Swapping residues in an antibody against a Methanobrevibacter transcriptional regulator

The target, a transcriptional regulator from Methanobrevibacter: MNISSYRVKVMKTLKDEVKIPTVIVKDCDIVPNHISKVLSELKEVGAVECLNEEAKGRLYGLTDLGDEIVDNLAE

The starting antibody Fv (each chain numbered sequentially; H: marks heavy residues, L: light, and target residues have no prefix): VH: DVQLQESGPSLVKPSQTLSLTCSVTGDSDTNVHWSWIRKFPGNRLEYMGYVSYSGRARYNPSLKSRISITRDTSKNQYYLDLNSVTTEDTATYYCANYRGYYWGQGTLVTVSA VL: DIVLTQSPATLSVTPGNSVSLSCRASQSISGALHWYQQKSHESPRLLIKAASVRASGIPSRFSGSGSGTDFTLSINSVETEDFGMYFCQQGKKLPYTFGGGTKLEIK

Predicted structure:
């Protein structure tokens, strides 16, 4: 299992689009039981944010920092 | 407390370039993406695009060939250039942060011969 | 582009009564729907982000609900300062399109 690969996939799928975790899992084709840890790690480093922390169907998107990280991964 | 102010000409002739400046004050964080949005007569709003804090821009595809959004971080200013304007580009132009939490006062630009 | 359809176009209400404004998306946007108020000669003001999260300083009489394609802004006990235009915006993916607006006016 390569968690760093999942972090990159998750950030790339959030480029200019916000998603709920079940959509991220589907779009990235990653193991579903890792999504909460991956999102938590990306939040901790400030790369993603949750727009509605207290609501059902949590929406995740890139922060401004996360967007820059993805742009630097281009190619 | 962040404040945004749009400035530029209020009248532009068809086929010319519309150029506007957004000045940001009270911003303690230069790592913010900034957007341009316009409101046409008849209350139709259009998201135009944004510029990242490193200067990369993303545009509404409907404007892609005509639009440029840039920044000058040292002046805390953000710019809109819209080429080849027509009377259909008459609108009130707003700058706002990427997520839309802060908006400027807006500036009306009329495109007329 | 994701199309947002707001209804009604105009809503007349007596202050003190409650109203609901509708926004419908042409495809699922999950909960990525934002509500703005714009009064005459003012810039838009964010009321609700992500379908249900009130922005800072917004009175509790404003609330939002919905997910997927159908969204509602509710104003409980409308006050005279609430009259004006209300816009929804999808924040799901670029371009972040807006609805056509609902004008809330005094009956």
């Amino acid at each position: 299992m390569n968690i760093s690969s999942y972090r990159v996939k998750v950030m790339k799928t959030l480029k200019d689009e916000v998603k709920i975790p079940t959509v991220i899992v589907k779009d990235c084709d990653i193991v579903p039981n890792h999504i909460s840890k991956v999102l938590s790690e990306l939040k901790e480093v400030g790369a993603v944010e949750c727009l509605n922390e207290e609501a059902k169907g949590r929406l995740y998107g890139l922060t401004d920092l996360g967007d820059e990280i993805v742009d630097n991964l281009a190619e | 407390d962040v404040q945004l102010q749009e400035s530029g000409p209020s009248l532009v002739k068809p086929s010319q370039t519309l150029s506007l400046t957004c000045s940001v004050t009270g911003d303690s964080d230069t790592n913010v993406h900034w957007s341009w949005i316009r409101k046409f007569p008849g209350n139709r709003l259009e998201y135009m695009g944004y510029v990242s804090y490193s200067g990369r821009a993303r545009y509404n595809p409907s404007l892609k060939s005509r639009i440029s959004i840039t920044r000058d971080t040292s002046k805390n200013q953000y710019y809109l250039d819209l080429n080849s304007v027509t009377t259909e580009d008459t609108a009130t132009y707003y700058c706002a942060n990427y997520r839309g939490y802060y908006w400027g006062q807006g500036t009306l630009v009329t495109v007329s011969a | 582009d994701i199309v947002l359809t707001q209804s009604p176009a105009t809503l007349s209400v007596t202050p003190g009564n409650s109203v609901s404004l509708s926004c419908r998306a042409s495809q699922s946007i999950s909960g990525a729907l934002h509500w703005y108020q714009q009064k005459s000669h003012e810039s838009p003001r964010l009321l609700i982000k992500a379908a249900s999260v009130r922005a800072s300083g917004i009175p509790s009489r404003f609330s939002g609900s919905g997910s997927g394609t159908d969204f509602t802004l509710s104003i409980n006990s409308v006050e005279t300062e609430d009259f004006g235009m209300y816009f929804c915006q999808q924040g799901k993916k670029l371009p972040y399109t807006f609805g056509g607006g609902t004008k809330l006016e005094i009956k």

All structures and binding outcomes here are computed predictions, not measurements.

Round 1 tries H:N31R/L:Y96N. H:N31 in CDR-H1 grazes D64, and L:Y96 in CDR-L3 grazes D16. Does the pair improve, impair or maintain binding?

Result: It likely improves binding greatly, and becomes the reference, the design to build on and beat. H:R31 still only grazes D64, and L:N96 makes no steady contact. However, H:H33 gains a hydrogen bond to the D64 backbone, and H:Y50 shifts its hydrogen bond from D16 to D67. The benefit may be indirect, and neither swap can claim it alone.

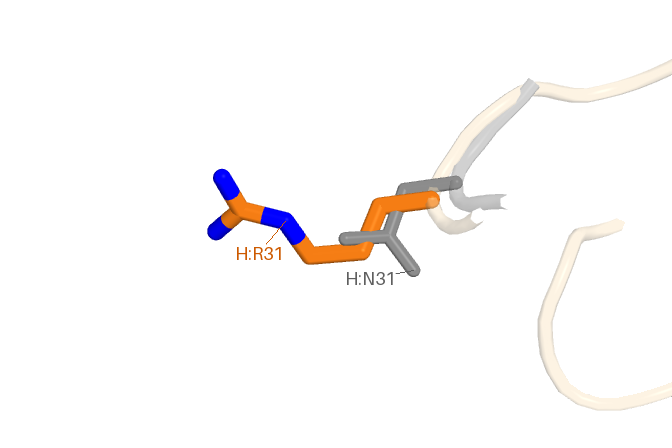
H:N31R, with no target residue close enough to draw; close-ups show old side chains in gray, new ones in orange and target residues in blue. Dashes in these pictures mark polar contacts in a single prediction; the text goes by what most predictions agree on, which may be fewer bonds.

Round 2 makes L:G31S in CDR-L1, where the glycine brushes L59. Is this variant a weaker or stronger partner?

Result: Much weaker, the prediction suggests. The serine lightly touches N52 and L59, which hardly explains the drop. Perhaps the loop needs a backbone shape that comes easily to glycine.

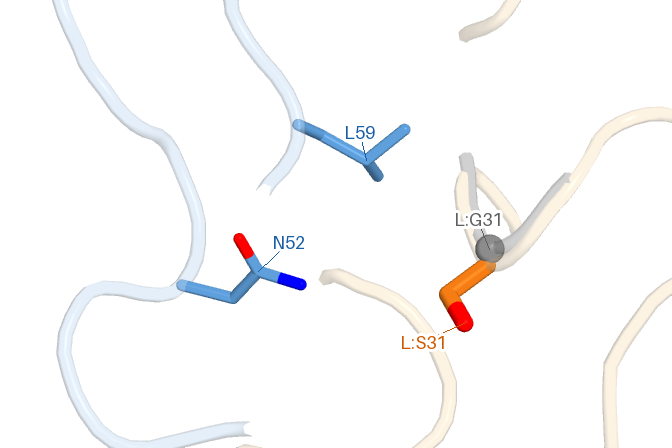
L:G31S beside target N52 and L59.

Round 3 combines H:Y50I/H:R58L/L:S30L/L:A32R. In CDR-H2, H:Y50 hydrogen-bonds to D67, and H:R58, though close to the like-charged K15, forms salt bridges with D16 and D71. In CDR-L1, L:S30 skims I20 and L59, while L:A32 rests against L59. Does this set improve recognition?

Result: No, predicted recognition worsens sharply, and no reliable binding mode emerges. Losing two salt bridges and pushing arginine toward a leucine are both plausible causes.

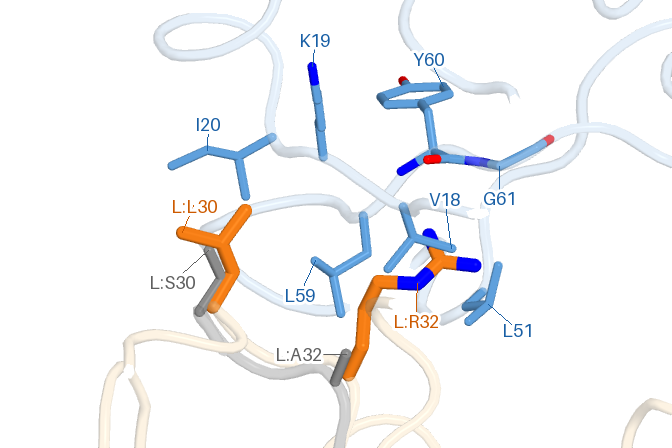
L:A32R and L:S30L laid onto the earlier design's pose, with target V18, K19, I20, L51 and L59 to G61.

Round 4 tests H:V32T/H:Y98R/L:G31L/L:K92L. H:V32 grazes D64, H:Y98 in CDR-H3 skims D16, L62, D64 and D67, and L:G31 brushes L59. L:K92 in CDR-L3 packs and pairs its charge with E17, and hydrogen-bonds to the V18 backbone. How should binding compare with the reference?

Result: Likely much impaired. H:R98 bonds to the L62 backbone and forms a salt bridge with D64, H:R56 gains one with D71, and L:L31 meets G57. But L:L92 retains only the backbone-to-backbone bond with V18. Given round 2, replacing the glycine may be part of the cost.

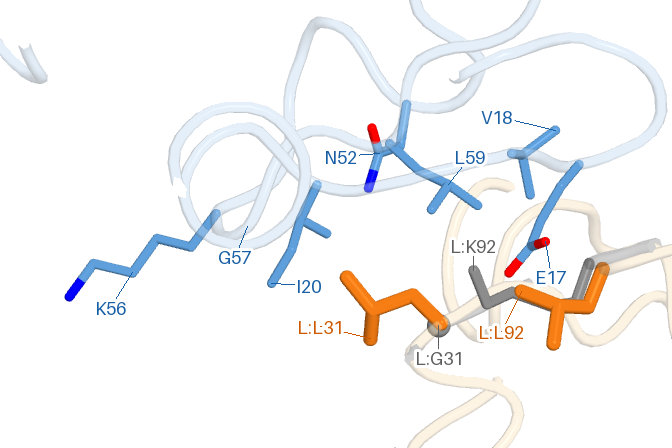
L:K92L and L:G31L among target E17, V18, I20, N52, K56, G57 and L59.

Round 5 pairs H:V32T/H:R99W. H:V32 just reaches D64, while H:R99 in CDR-H3 makes a salt bridge with E49 and a hydrogen bond to the L62 backbone. Would these swaps compromise the antibody's hold?

Result: Yes, likely severely, and the model cannot place the antibody with confidence. The bulky, uncharged tryptophan is the natural suspect, since it cannot pair with E49, though it is not tested alone.

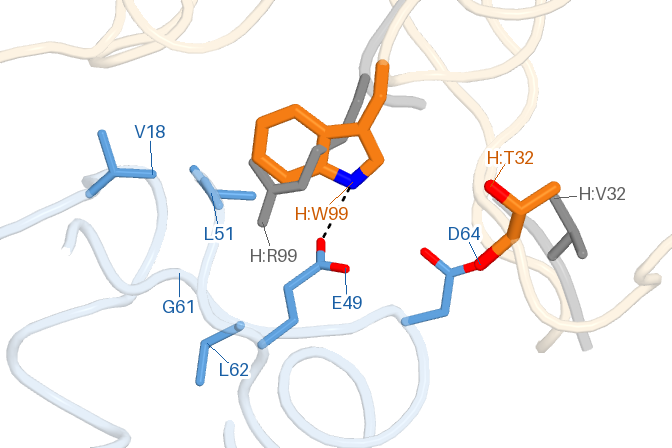
H:R99W and H:V32T with target V18, E49, L51, G61, L62 and D64.

Round 6 takes H:Y98R by itself. The tyrosine sits loosely near D16, L62, D64 and D67. Should we expect a boost in binding?

Result: Yes, a boost is likely, and the swap joins the reference. H:R98 makes a salt bridge with D64 and bonds to the L62 backbone, while H:Y50 regains its bond to D16 and H:R56 bonds to the D71 backbone. A long, positive hydrogen-bond donor seems well matched to this acidic spot. In round 4, the accompanying swaps apparently outweighed it.

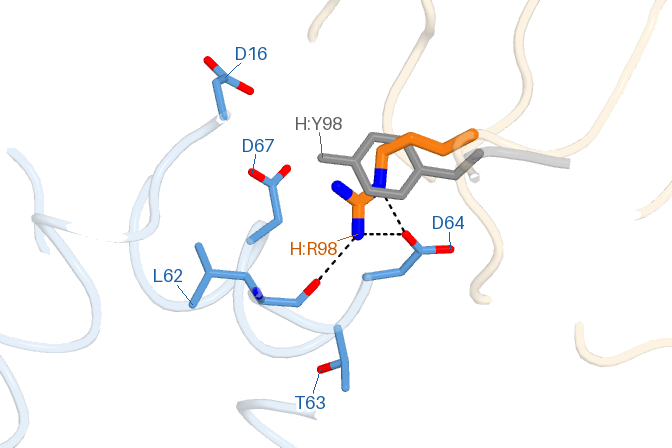
H:Y98R with target D16, L62, T63, D64 and D67.

Round 7 puts L:G31K at the glycine that brushes L59. Will binding improve, decline or hold steady?

Result: It likely declines. The lysine hydrogen-bonds to the K56 backbone and H:R58 picks up a salt bridge with D71, so the new contacts do not explain the loss. Small serine does worse than long lysine, which points to a preference for glycine itself more than a simple size limit.

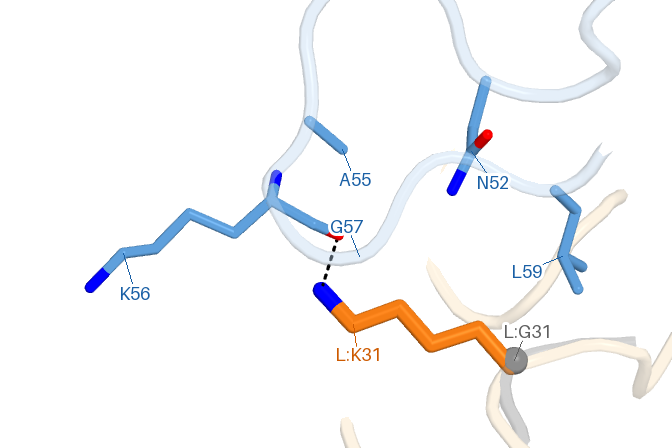
L:G31K near target N52, A55, K56, G57 and L59.

Round 8 makes H:R99Y, replacing the arginine that links E49 and the L62 backbone. Does that give a stronger or weaker partner?

Result: Weaker, by prediction. Tyrosine keeps a hydrogen bond to L62 but loses the salt bridge. H:R98 now packs against D67, and H:Y53 comes away from D64. Together with round 5, this suggests that E49 needs a positive partner here.

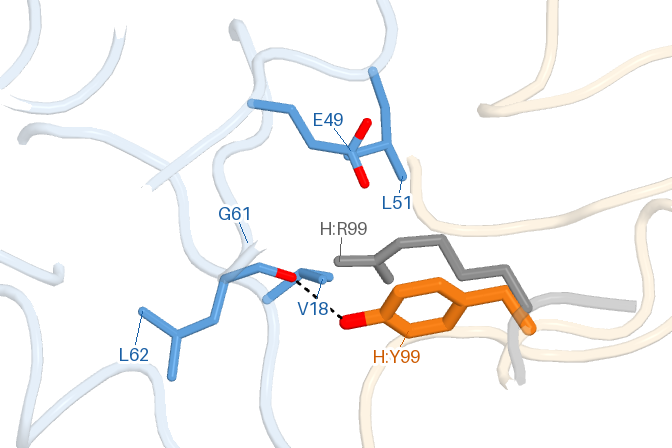
H:R99Y with target V18, E49, L51, G61 and L62.

Round 9 tries L:S30N/L:V53R. L:S30 lies lightly against I20 and L59, and L:V53 in CDR-L2 packs against N52. Is the target recognized better?

Result: No, modelled recognition is far worse. L:N30 settles against I20, but L:R53 leaves N52 and only grazes C50 and L51, and H:Y50 loses its bond to D16. Arginine may be a poor trade for compact valine when it finds no acid to pair with, though either swap could be responsible.

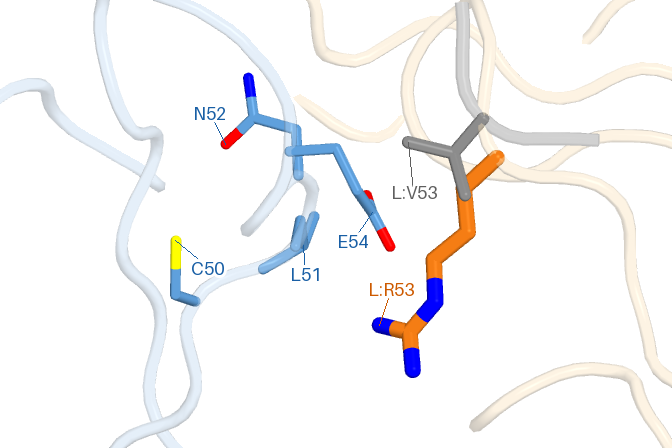
L:V53R near target C50, L51, N52 and E54.

Round 10 combines H:S52T/H:Y53F/H:R98N/L:K92Y. In CDR-H2, H:S52 hydrogen-bonds to E68, and H:Y53 lies against D64, L65 and E68. H:R98 holds D64 and L62, and L:K92 holds E17 and V18. Where should this variant stand against the reference?

Result: Likely far below it. H:T52 and H:F53 preserve the old contacts, but H:N98 only grazes D64 and L:Y92 loses E17. H:H33 and H:R99 make new bonds to D64, while H:H33 loses its bond to D67 and H:Y50 its bond to D16. Giving up the arginine that helped in round 6 probably contributes.

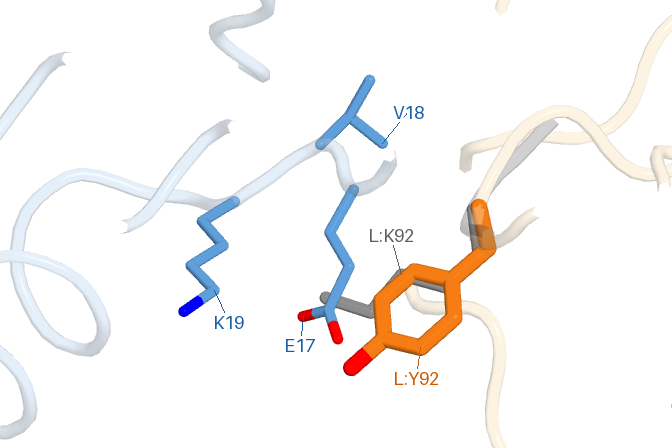
L:K92Y with target E17, V18 and K19.

Round 11 makes H:Y101L in CDR-H3, where the tyrosine has only a glancing contact with L51. Would it loosen the antibody's grip?

Result: Yes, the predicted grip loosens greatly. Leucine makes no steady target contact, but so small a change in contacts does not account for the fall. The aromatic ring may support the loop that presents H:R98 and H:R99.

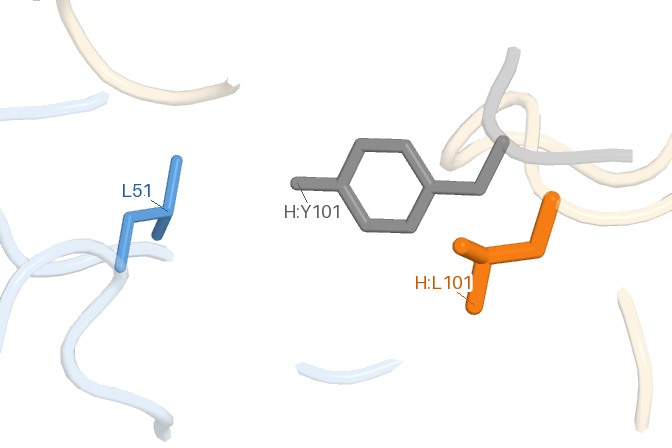
H:Y101L near target L51.

Round 12 tests H:R31S/H:Y50F/H:R56H/H:G100L. H:R31 grazes D64, and H:Y50 bonds to D16. H:R56 in CDR-H2 lies against D71, bonding to its backbone and to N72, while H:G100 in CDR-H3 has no steady contact. Is a boost to be expected?

Result: Yes, binding is predicted to improve, and all four swaps enter the reference. H:S31, H:F50 and H:H56 touch the target only lightly, and H:L100 has no lasting contact. H:V32 now packs against D64 and bonds to it through its own backbone, and H:R58 packs against D16, although H:Y53 loses its packing with D64 and E68. The loops may be seated better, but no single swap can be credited.

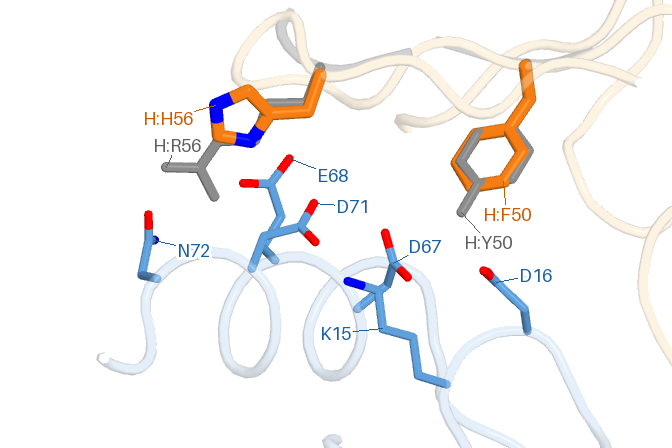
H:Y50F and H:R56H with target K15, D16, D67, E68, D71 and N72.

Round 13 pairs L:K49I/L:K92Y. The framework residue L:K49 brushes L51, and L:K92 bonds to E17 and the V18 backbone. Is binding helped, harmed or maintained?

Result: Likely maintained, so the reference stays. L:I49 still brushes L51, though L:A50 loses its packing there. L:Y92 drops the E17 salt bridge but keeps the backbone-to-backbone bond with V18. That salt bridge therefore looks dispensable in this design, unless the isoleucine offsets its loss.

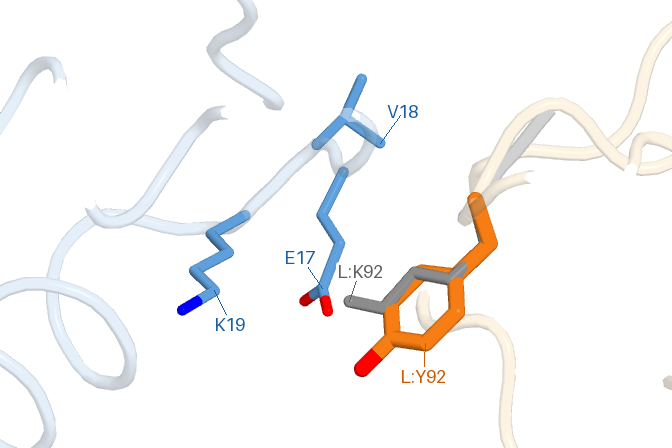
L:K92Y beside target E17, V18 and K19.

Round 14 makes H:S52D. The serine now sits in light contact with D67, E68 and D71. Is the variant a weaker or stronger partner?

Result: It is predicted to be weaker. The aspartate presses against E68 and brings its negative charge close to all three acids, so repulsion is the likely cause. H:H33 trades its bond to D67 for one to E68, and new contacts from H:Y53 to E68 and H:R98 to the T63 backbone apparently cannot compensate.

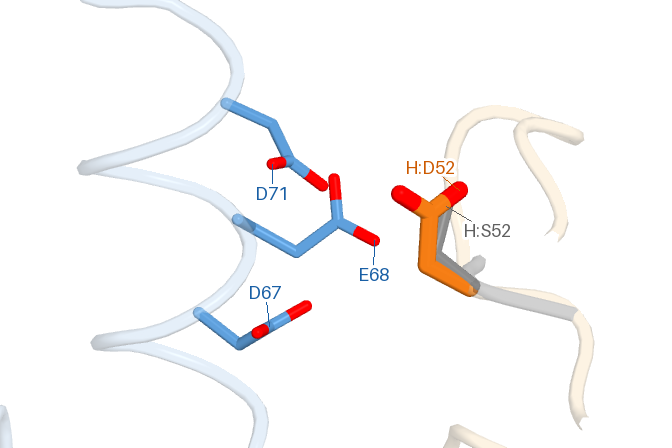
H:S52D facing target D67, E68 and D71.

Round 15 combines H:V32T/H:F50Y/H:H56R/L:K93R. H:V32 packs and bonds with D64, H:F50 skims D16 and D67, H:H56 grazes D71, and L:K93 in CDR-L3 rests against E17. Does recognition improve?

Result: No, predicted recognition is about the same, and the swaps are set aside. H:Y50 bonds to K15 and D67, H:R56 bonds to the D71 backbone, and L:R93 stays against E17. However, H:T32 keeps only its backbone bond, H:H33 loses its packing with E68, and H:R58 loses D16 packing and its D67 salt bridge. Gains and losses may cancel. Threonine seems tolerable at H:32, which adds to the suspicion on tryptophan in round 5.

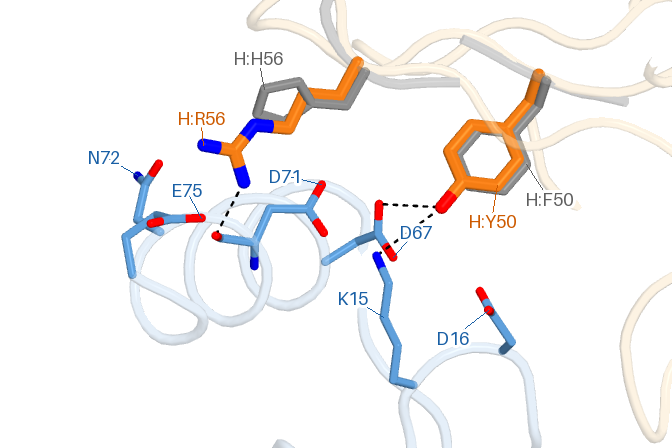
H:F50Y and H:H56R with target K15, D16, D67, D71, N72 and E75.

Round 16 tries H:T30W in CDR-H1, where the threonine just reaches D64. What is the expected outcome against the reference?

Result: Likely comparable, and the swap is not kept. Tryptophan also only grazes D64, suggesting an edge position with room for bulk but little to gain from it.

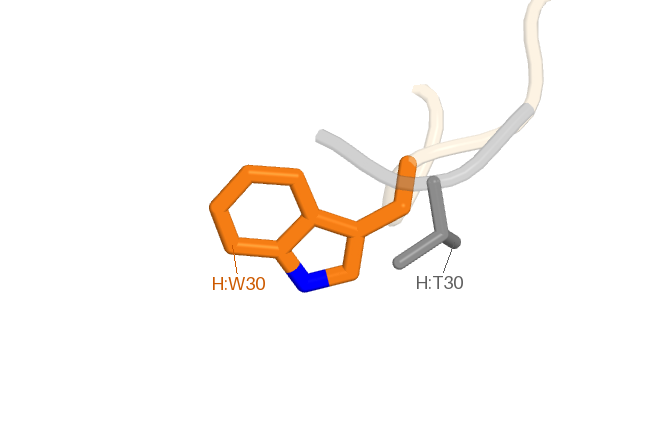
H:T30W, with no target residue close enough to draw.

Round 17 tests H:Y101S/L:A32P/L:K92Q/L:L94N. H:Y101 brushes L51, L:A32 skims V18 and L59, and L:K92 bonds to E17 and V18. L:L94 in CDR-L3 packs against D16, and their backbones share a hydrogen bond. Would the set compromise the hold?

Result: Yes, likely badly, with no dependable complex predicted. Replacing H:Y101 is costly alone in round 11, and proline could distort CDR-L1, but the four effects cannot be separated.

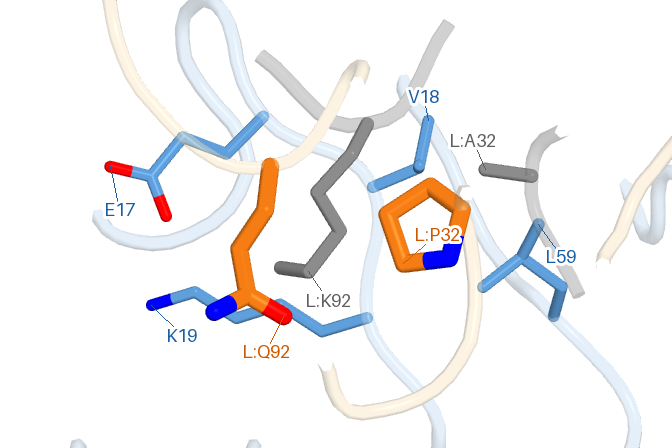
L:K92Q and L:A32P with target E17, V18, K19 and L59.

The best design overall comes from round 12. It carries H:N31S/H:Y50F/H:R56H/H:Y98R/H:G100L/L:Y96N, has a confidently modelled interface, and is predicted to bind far better than the start.

Its sequence: VH: DVQLQESGPSLVKPSQTLSLTCSVTGDSDTSVHWSWIRKFPGNRLEYMGFVSYSGHARYNPSLKSRISITRDTSKNQYYLDLNSVTTEDTATYYCANRRLYYWGQGTLVTVSA VL: DIVLTQSPATLSVTPGNSVSLSCRASQSISGALHWYQQKSHESPRLLIKAASVRASGIPSRFSGSGSGTDFTLSINSVETEDFGMYFCQQGKKLPNTFGGGTKLEIK

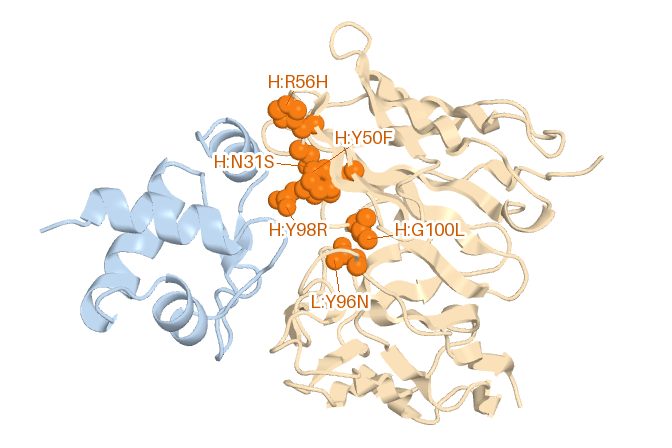
The whole final complex, with the target pale blue, the antibody pale orange and side chains that differ from the start as orange spheres.

The predictions favor positive side chains and hydrogen-bond donors facing this target's acids. The helical patch of D64, D67, E68 and D71 is held by H:V32, H:H33, the H:Y53 backbone and H:S54, along with two arginines: H:R98 pairs with D64, and H:R58 with D67, D71 and the loop residue D16. H:R99 pairs with E49 on a strand, and both CDR-H3 arginines bond to the L62 backbone. Those two have the firmest support, each from a single swap.

On the light chain, L:K92 and L:L94 make backbone bonds to V18 and D16, with L:K93 resting against E17, and the side chain at L:92 appears to have some latitude. Compact, nonpolar L:A50 and L:V53 cover L51 and N52. The predictions also favor keeping glycine at L:31 and tyrosine at H:101, however little they touch. They argue against an acid at H:52, against aromatics in place of H:R99, and, more tentatively, against arginine at L:32 or L:53, where the target offers mostly uncharged neighbors.